Mutations in a minibinder designed against MazF

The starting design was a helical minibinder of 65 residues that sat with its second and third helices against the loops and strands of its target, the transcriptional modulator of MazE/toxin, MazF. All structures and binding outcomes here are predictions, with no measurements behind them.

Target sequence: MTRIGITPDQGDIVLIPIPFTDLSSQKRRPVIIISNDHYNQTAADMVVVAMTSNPVLTPYSFTITSADLVLGTLNRPGIVRVDTIYTLHQTLITRTFGRVNIRTLNRIRALLRELTAQKPDNRPA

Starting binder sequence: MTPAELAAELNRLLRELKRKRPDKAKEIRDMHAYFKSEGEAGGETDEQAKARLEYAISKTRRALQ

Co-folded model of the target and the binder:
Amino acid sequence: MTRIGITPDQGDIVLIPIPFTDLSSQKRRPVIIISNDHYNQTAADMVVVAMTSNPVLTPYSFTITSADLVLGTLNRPGIVRVDTIYTLHQTLITRTFGRVNIRTLNRIRALLRELTAQKPDNRPA
Amino acid sequence: MTPAELAAELNRLLRELKRKRPDKAKEIRDMHAYFKSEGEAGGETDEQAKARLEYAISKTRRALQ
């Protein structure tokens, strides 16, 4: 079951295999594509942020539900972790799970901007 | 465009893509069928149906390039 044919788009939620740490069982993790459409069309890779069902929030994470998707559904709220970023080969996509709405994508973009913003240095010299 | 008009356009584009890249056409058709079934079961609005169809059309047009 190879799903290599179509180019992913910014905002797509896709399932990728995850490396096993302790077991041989195969798991697939949802990730949200944050690389722009030009990048996705010209590179072999994609840049993504992780989704998790674990309810541990950080300053750069937020909760989404099915209301935040234009395609697809979530059986329970998911956590978008904007500070958990991967560059992955597009051939790792096993399935398109859905697509976030523009508001959610813009929220991811805002948190990326905050994560990477230069902060004033208030430390003593 | 109405959902019916968008569905007709999608079918036209998928027939064209199938002649060139049957693998990509199958992938898009299967993905769209999945979301269509999910949307109909959930009582999708016309606006939601249009979004689903426009997404599939966009993927198909890009694959034809």
């Amino acid at each position: 079951m190879t799903r290599i044919g179509i180019t992913p788009d910014q905002g797509d939620i896709v399932l990728i295999p995850i490396p096993f740490t302790d077991l041989s069982s195969q798991k697939r993790r949802p990730v949200i594509i944050i690389s722009n459409d030009h990048y996705n069309q010209t590179a072999a890779d994609m840049v993504v942020v992780a989704m998790t069902s674990n309810p541990v929030l950080t300053p750069y994470s937020f909760t989404i539900t099915s209301a935040d998707l234009v395609l697809g559904t979530l059986n329970r709220p998911g956590i978008v972790r904007v500070d958990t970023i991967y560059t992955l080969h597009q051939t790792l996509i096993t399935r398109t799970f859905g697509r976030v709405n523009i508001r959610t994508l813009n929220r991811i973009r805002a948190l990326l901007r905050e994560l990477t913003a230069q902060k004033p240095d208030n430390r003593p010299a | 465009m109405t959902p019916a008009e968008l569905a007709a356009e999608l079918n036209r584009l998928l027939r064209e893509l199938k002649r060139k890249r049957p693998d990509k056409a199958k992938e898009i058709r299967d993905m769209h069928a999945y979301f269509k079934s999910e949307g109909e079961a959930g009582g999708e609005t016309d606006e939601q149906a249009k979004a689903r169809l426009e997404y599939a059309i966009s993927k198909t047009r890009r694959a034809l390039q």

On the binder's helix 2, E27, I28 and M31 gathered around target I6, while F35 lay between the target loop at L71 and the strand at T96. Binder Y34 hydrogen-bonded to target R95, and binder E38 to target T73. On helix 3, R52 and Y55 rested against target L71, and Y55, K59 and R62 made polar contacts with an acidic patch formed by target D9 and D12. Each design was compared with the parent sequence, meaning the best one up to that point.

The first mutation was S to R at position 58, on helix 3, and predicted affinity increased. The serine had made no lasting contact, whereas the longer, positive arginine formed a salt bridge with target D9. It also came near the positive target R99, but the attraction presumably outweighed that repulsion. R58 became part of the parent sequence.

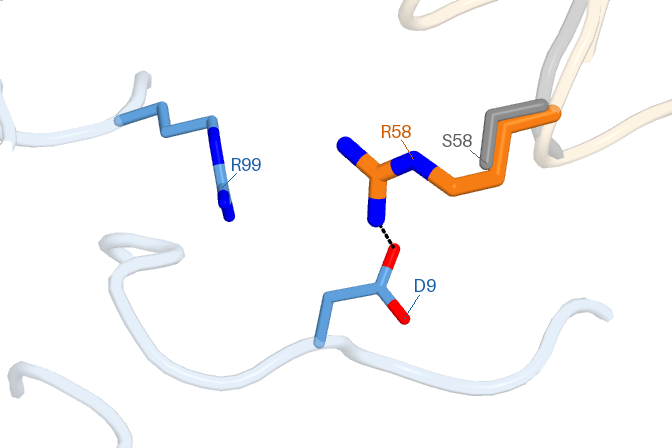
S to R at binder position 58, with the old side chain in gray, the new one in orange, and target D9 and R99 in blue. Only one of the repeated predictions is pictured each time, with dashes for its possible hydrogen bonds; the text follows the consensus of the predictions, so the two can differ.

Y to L at position 55, also on helix 3, was strongly disfavored by the calculation. The tyrosine had lain against target D12, L71 and R99 and hydrogen-bonded to D12. With leucine, the binder could not be placed reliably on the target. Leucine has neither the broad ring nor the hydroxyl, and either loss may have mattered. Y55 was kept.

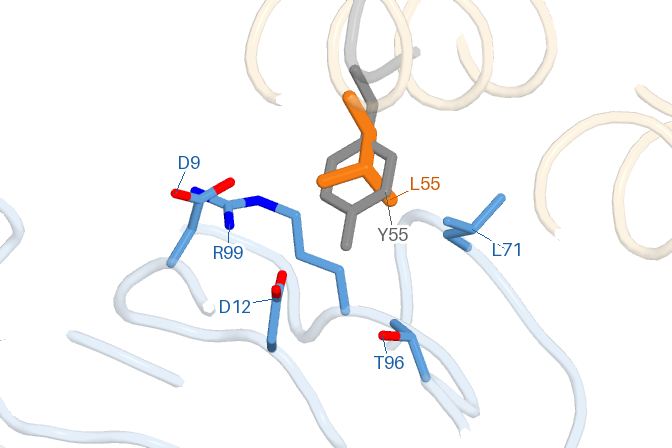
Y to L at binder position 55, with target D9, D12, L71, T96 and R99.

Changing R to K at position 62, near the end of helix 3, left predicted affinity about the same. The arginine had touched target T7 and Q41, hydrogen-bonded to the T7 backbone and paired with D9. Lysine lay against D9, kept that salt bridge and added one to target D37, while binder Y34 gained a hydrogen bond to target R95. Either positive residue seemed to suit these acidic surroundings, and the parent sequence retained arginine.

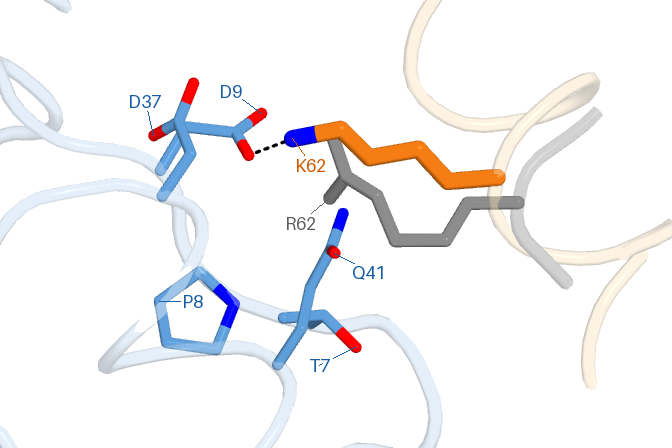
R to K at binder position 62, with target T7, D9, D37 and Q41.

The design with K to H at position 24, on helix 2, was neither favored nor disfavored by the calculation. The lysine had only grazed target G5 and I6. Histidine settled against both and hydrogen-bonded to the G5 backbone. These added contacts brought no evident benefit, and the mutation was not carried forward.

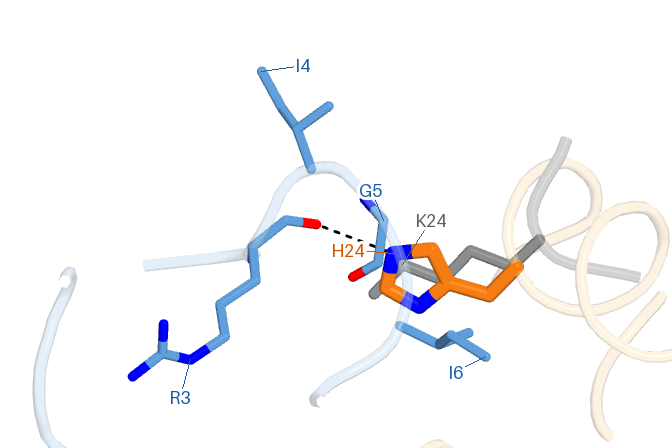
K to H at binder position 24, beside target R3 through I6.

With D to E at position 23, on helix 2, the binder was predicted to bind worse. The aspartate had brushed target R3, and glutamate, with the same charge on a longer chain, found no consistent partner. Elsewhere, binder K24 gained a hydrogen bond to the target G5 backbone, and binder R58 gained packing against target D9 and a salt bridge to D37. The contacts did not readily explain the decline. D23 stayed.

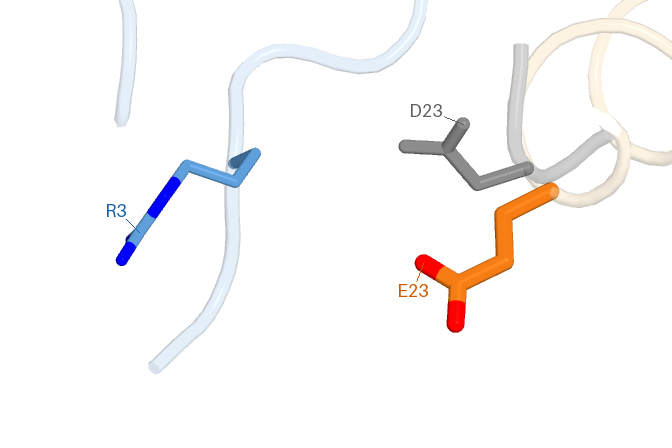
D to E at binder position 23, with target R3.

E to L at position 27, on helix 2, made little difference to predicted affinity. In the parent sequence, the glutamate touched target I4 and hydrogen-bonded to the G5 backbone. The nonpolar leucine instead leaned on target G5 and I6. Binder Y34 gained a hydrogen bond to target R95, but binder M31 and R62 lost their packing against target I6 and T7, respectively. Gains and losses may have cancelled, and E27 was retained.

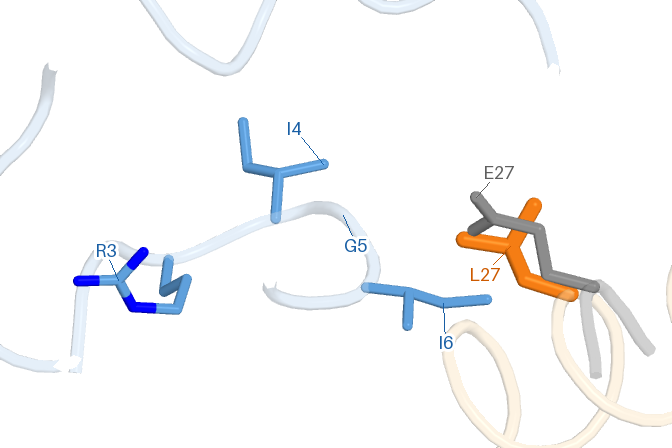
E to L at binder position 27, with target R3, I4, G5 and I6.

After R to W at position 52, on helix 3, predicted affinity decreased. The arginine had rested against target L71, which tryptophan hardly reached despite its size. Binder E38 also lost its packing against target G72 and T73, although binder K24 and K59 gained contact with target I6 and D9, respectively. A rigid ring may have fitted less well than a flexible, charged chain. The parent sequence was unchanged.

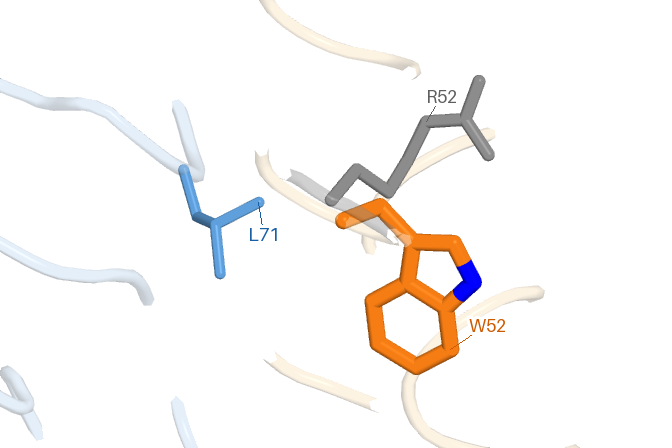
R to W at binder position 52, with target L71.

The design carrying M to W at position 31, on helix 2, was predicted to bind far worse. Methionine had fitted between target I6 and T96, and the tryptophan version gave no dependable model of the complex. A space suited to a slender, flexible side chain probably could not take the bulky double ring. M31 remained.

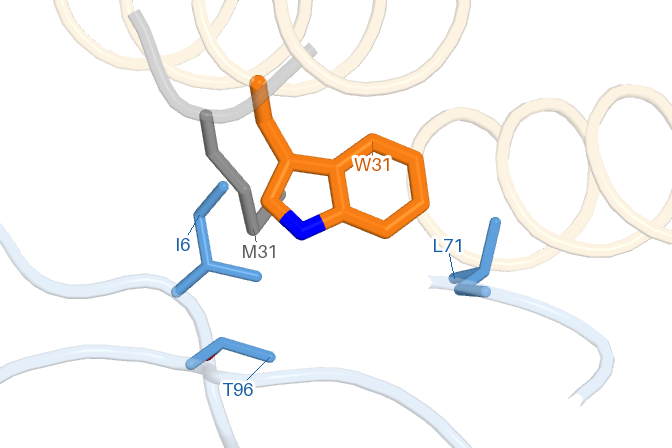
M to W at binder position 31, with target I6, L71 and T96.

R to M at position 52 lowered predicted affinity sharply and was set aside. Where arginine had contacted target L71, methionine left the placement of the whole binder uncertain. Both methionine and tryptophan removed the positive charge, which may have mattered, but the contact with L71 did not explain so large a loss.

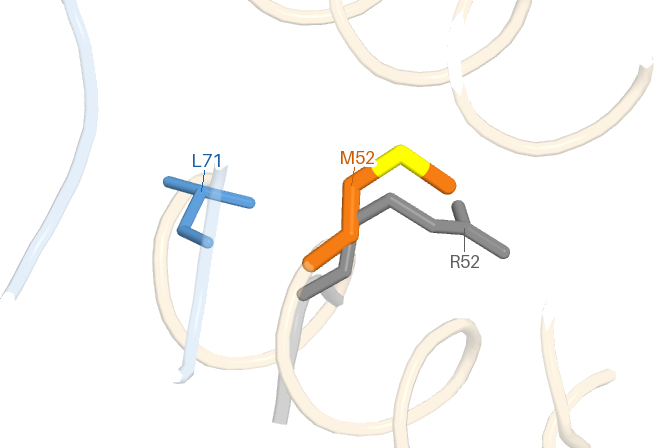
R to M at binder position 52, beside target L71.

F to A at position 35, on helix 2, was heavily disfavored by the calculation. The phenylalanine ring had spanned target L71 and G72 in the loop and T96, F97 and G98 in the strand. No trustworthy bound arrangement emerged with alanine. Glycines leave backbone exposed for a flat ring to cover, and a methyl group was probably much too small to do so. F35 was kept.

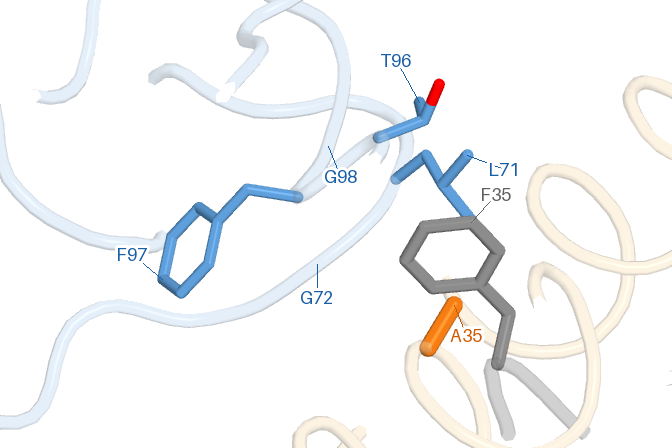
F to A at binder position 35, with target L71, G72, T96, F97 and G98.

With Y to R at position 34, on helix 2, the design was predicted to bind better. In the parent sequence, the tyrosine only skimmed target R95. Arginine lay against R95, despite their like charges, and hydrogen-bonded to the backbone of target T96. Meanwhile, binder E38 lost its contacts with target G72 and T73, including the hydrogen bond. The closer hold on the strand apparently outweighed these costs, and R34 joined R58 in the parent sequence.

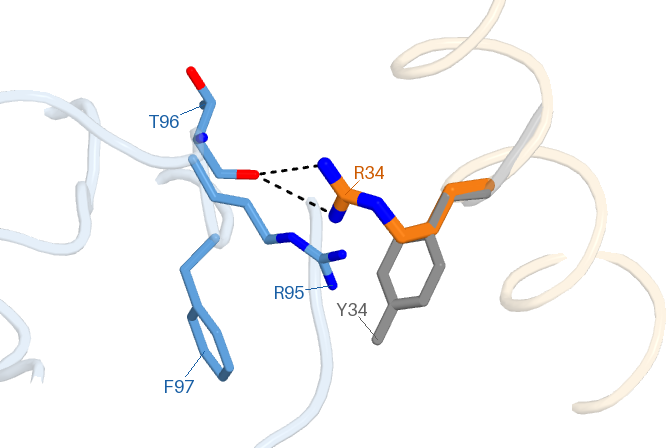
Y to R at binder position 34, with target R95, T96 and F97.

F to R at position 35 brought a large decrease in predicted affinity. Phenylalanine had covered the target surface between L71 and G98, but with arginine no convincing complex was obtained. Together with the alanine result, this suggested that the site needed nonpolar bulk, which a long, charged side chain could not supply. The mutation was dropped.

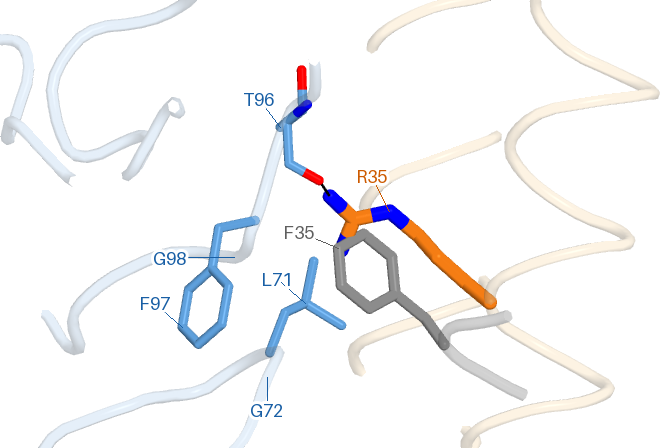
F to R at binder position 35, with target L71, G72 and T96 through G98.

The design with K to T at position 59, on helix 3, was predicted to bind much worse. Lysine had touched target I6, hydrogen-bonded to the T7 backbone and formed salt bridges with both D9 and D12. The short, neutral threonine made only glancing contact with D9. Binder R62 also lost contact with target Q41, while binder K24 gained contact with target G5. Loss of the lysine's network was the likely cause, and K59 stayed.

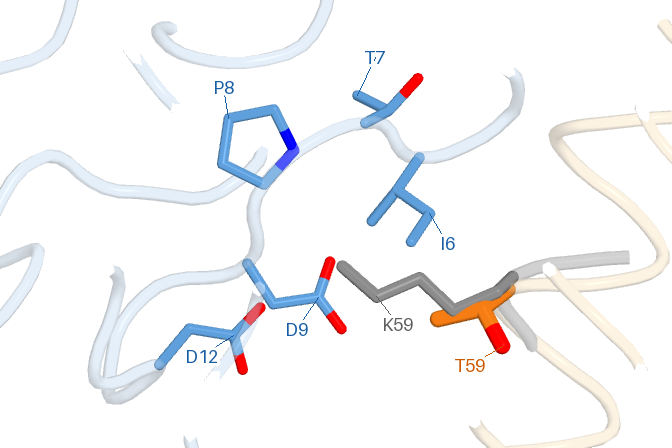
K to T at binder position 59, with target I6, T7, D9 and D12.

A to V at position 51, on helix 3, was favored by the calculation. Alanine had no persistent contact with the target, whereas valine reached target V70. Its extra methyl groups plausibly extended the nonpolar contact along the loop that also carried L71. V51 entered the parent sequence alongside R34 and R58.

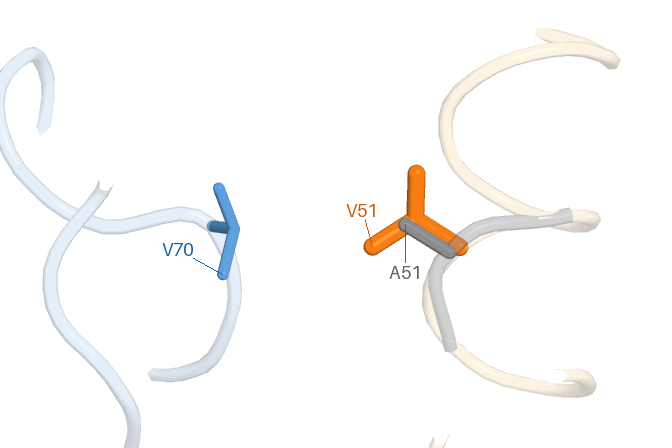
A to V at binder position 51, with target V70.

On changing K to R at position 59, predicted affinity fell steeply. Arginine preserved the contact with target I6, the hydrogen bond to the T7 backbone and the salt bridge to D12, but it touched D9 without forming a salt bridge. Binder R62 gained a salt bridge to target D37. As with threonine, failure to pair with both aspartates may have been costly, though the contact changes looked modest for such a drop. Lysine was retained.

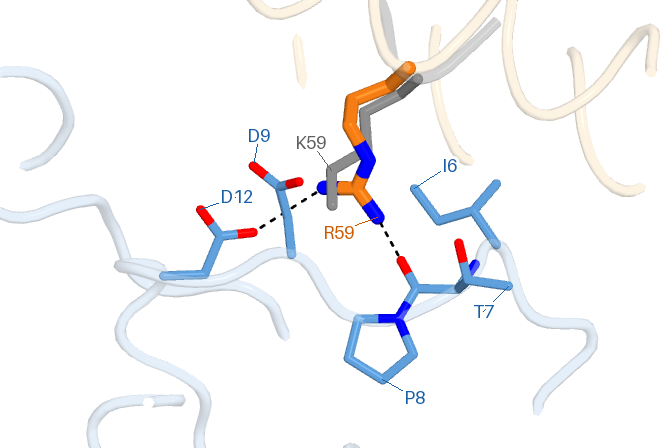
K to R at binder position 59, beside target I6, T7, D9 and D12.

V to I at position 51 left predicted affinity essentially unchanged. Although larger, isoleucine met target V70 more lightly than valine had, and binder R62 gained contact with target T7. The position seemed to tolerate either branched, nonpolar residue, and valine remained in the parent sequence.

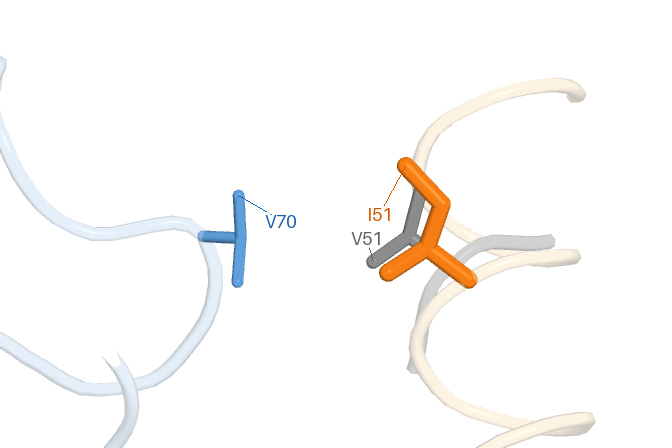
V to I at binder position 51, with target V70.

F to S at position 35 was strongly disfavored by the calculation and was not adopted. The ring's contacts with the target loop and strand gave way to a complex too uncertain to interpret. Small, polar serine presumably lacked the broad nonpolar face that alanine and arginine had also lacked.

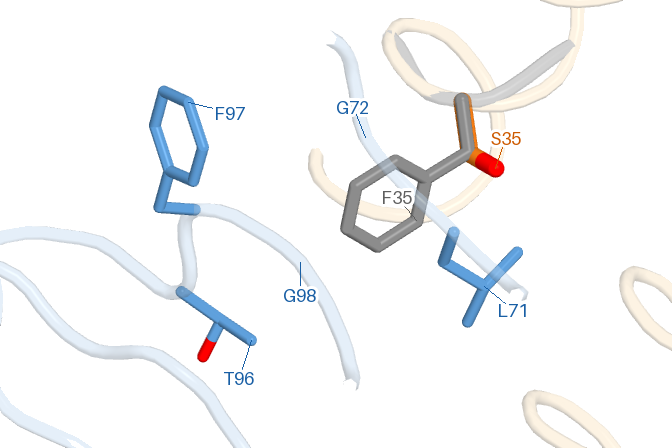
F to S at binder position 35, with the variant overlaid on the earlier design's bound position beside target L71, G72, T96, F97 and G98.

The best design overall combined S to R at position 58, Y to R at position 34 and A to V at position 51. It was predicted to bind far better than the starting design, and its interface was modelled with confidence.

Final binder sequence: MTPAELAAELNRLLRELKRKRPDKAKEIRDMHARFKSEGEAGGETDEQAKVRLEYAIRKTRRALQ

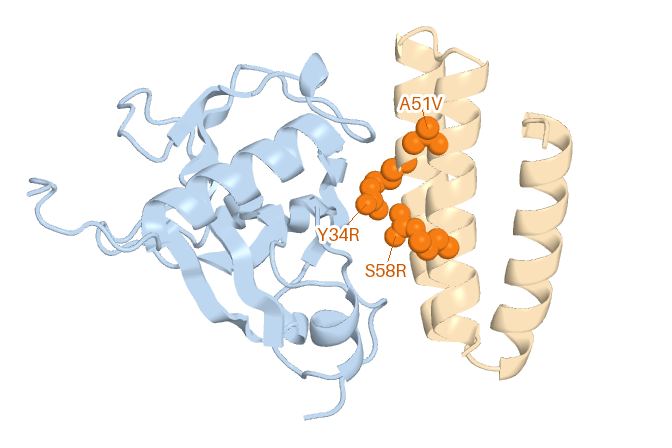
The whole final complex, with the target in pale blue, the binder in pale orange and the side chains that differ from the start as orange spheres.

Taken together, the predictions favored a binder with a closely fitted nonpolar center and positive charges facing the target's acidic patch. On helix 2, that meant the ring of F35 across the target loop and strand, slender M31 between target I6 and T96, and R34 reaching the target T96 backbone. On helix 3, it meant valine or isoleucine at position 51 beside target V70, R52 against target L71, and Y55 both packing and hydrogen-bonding at target D12. Lysine was preferred at position 59, where it paired with both target D9 and D12, supported by arginine at 58 and either arginine or lysine at 62.

Binder positions 24 and 27 tolerated the mutations tried without benefit. The predictions argued against small or charged residues at 35, tryptophan at 31, leucine at 55, tryptophan or methionine at 52, and threonine at 59. They also disfavored two seemingly conservative choices, glutamate at 23 and especially arginine at 59, where keeping the charge was not enough.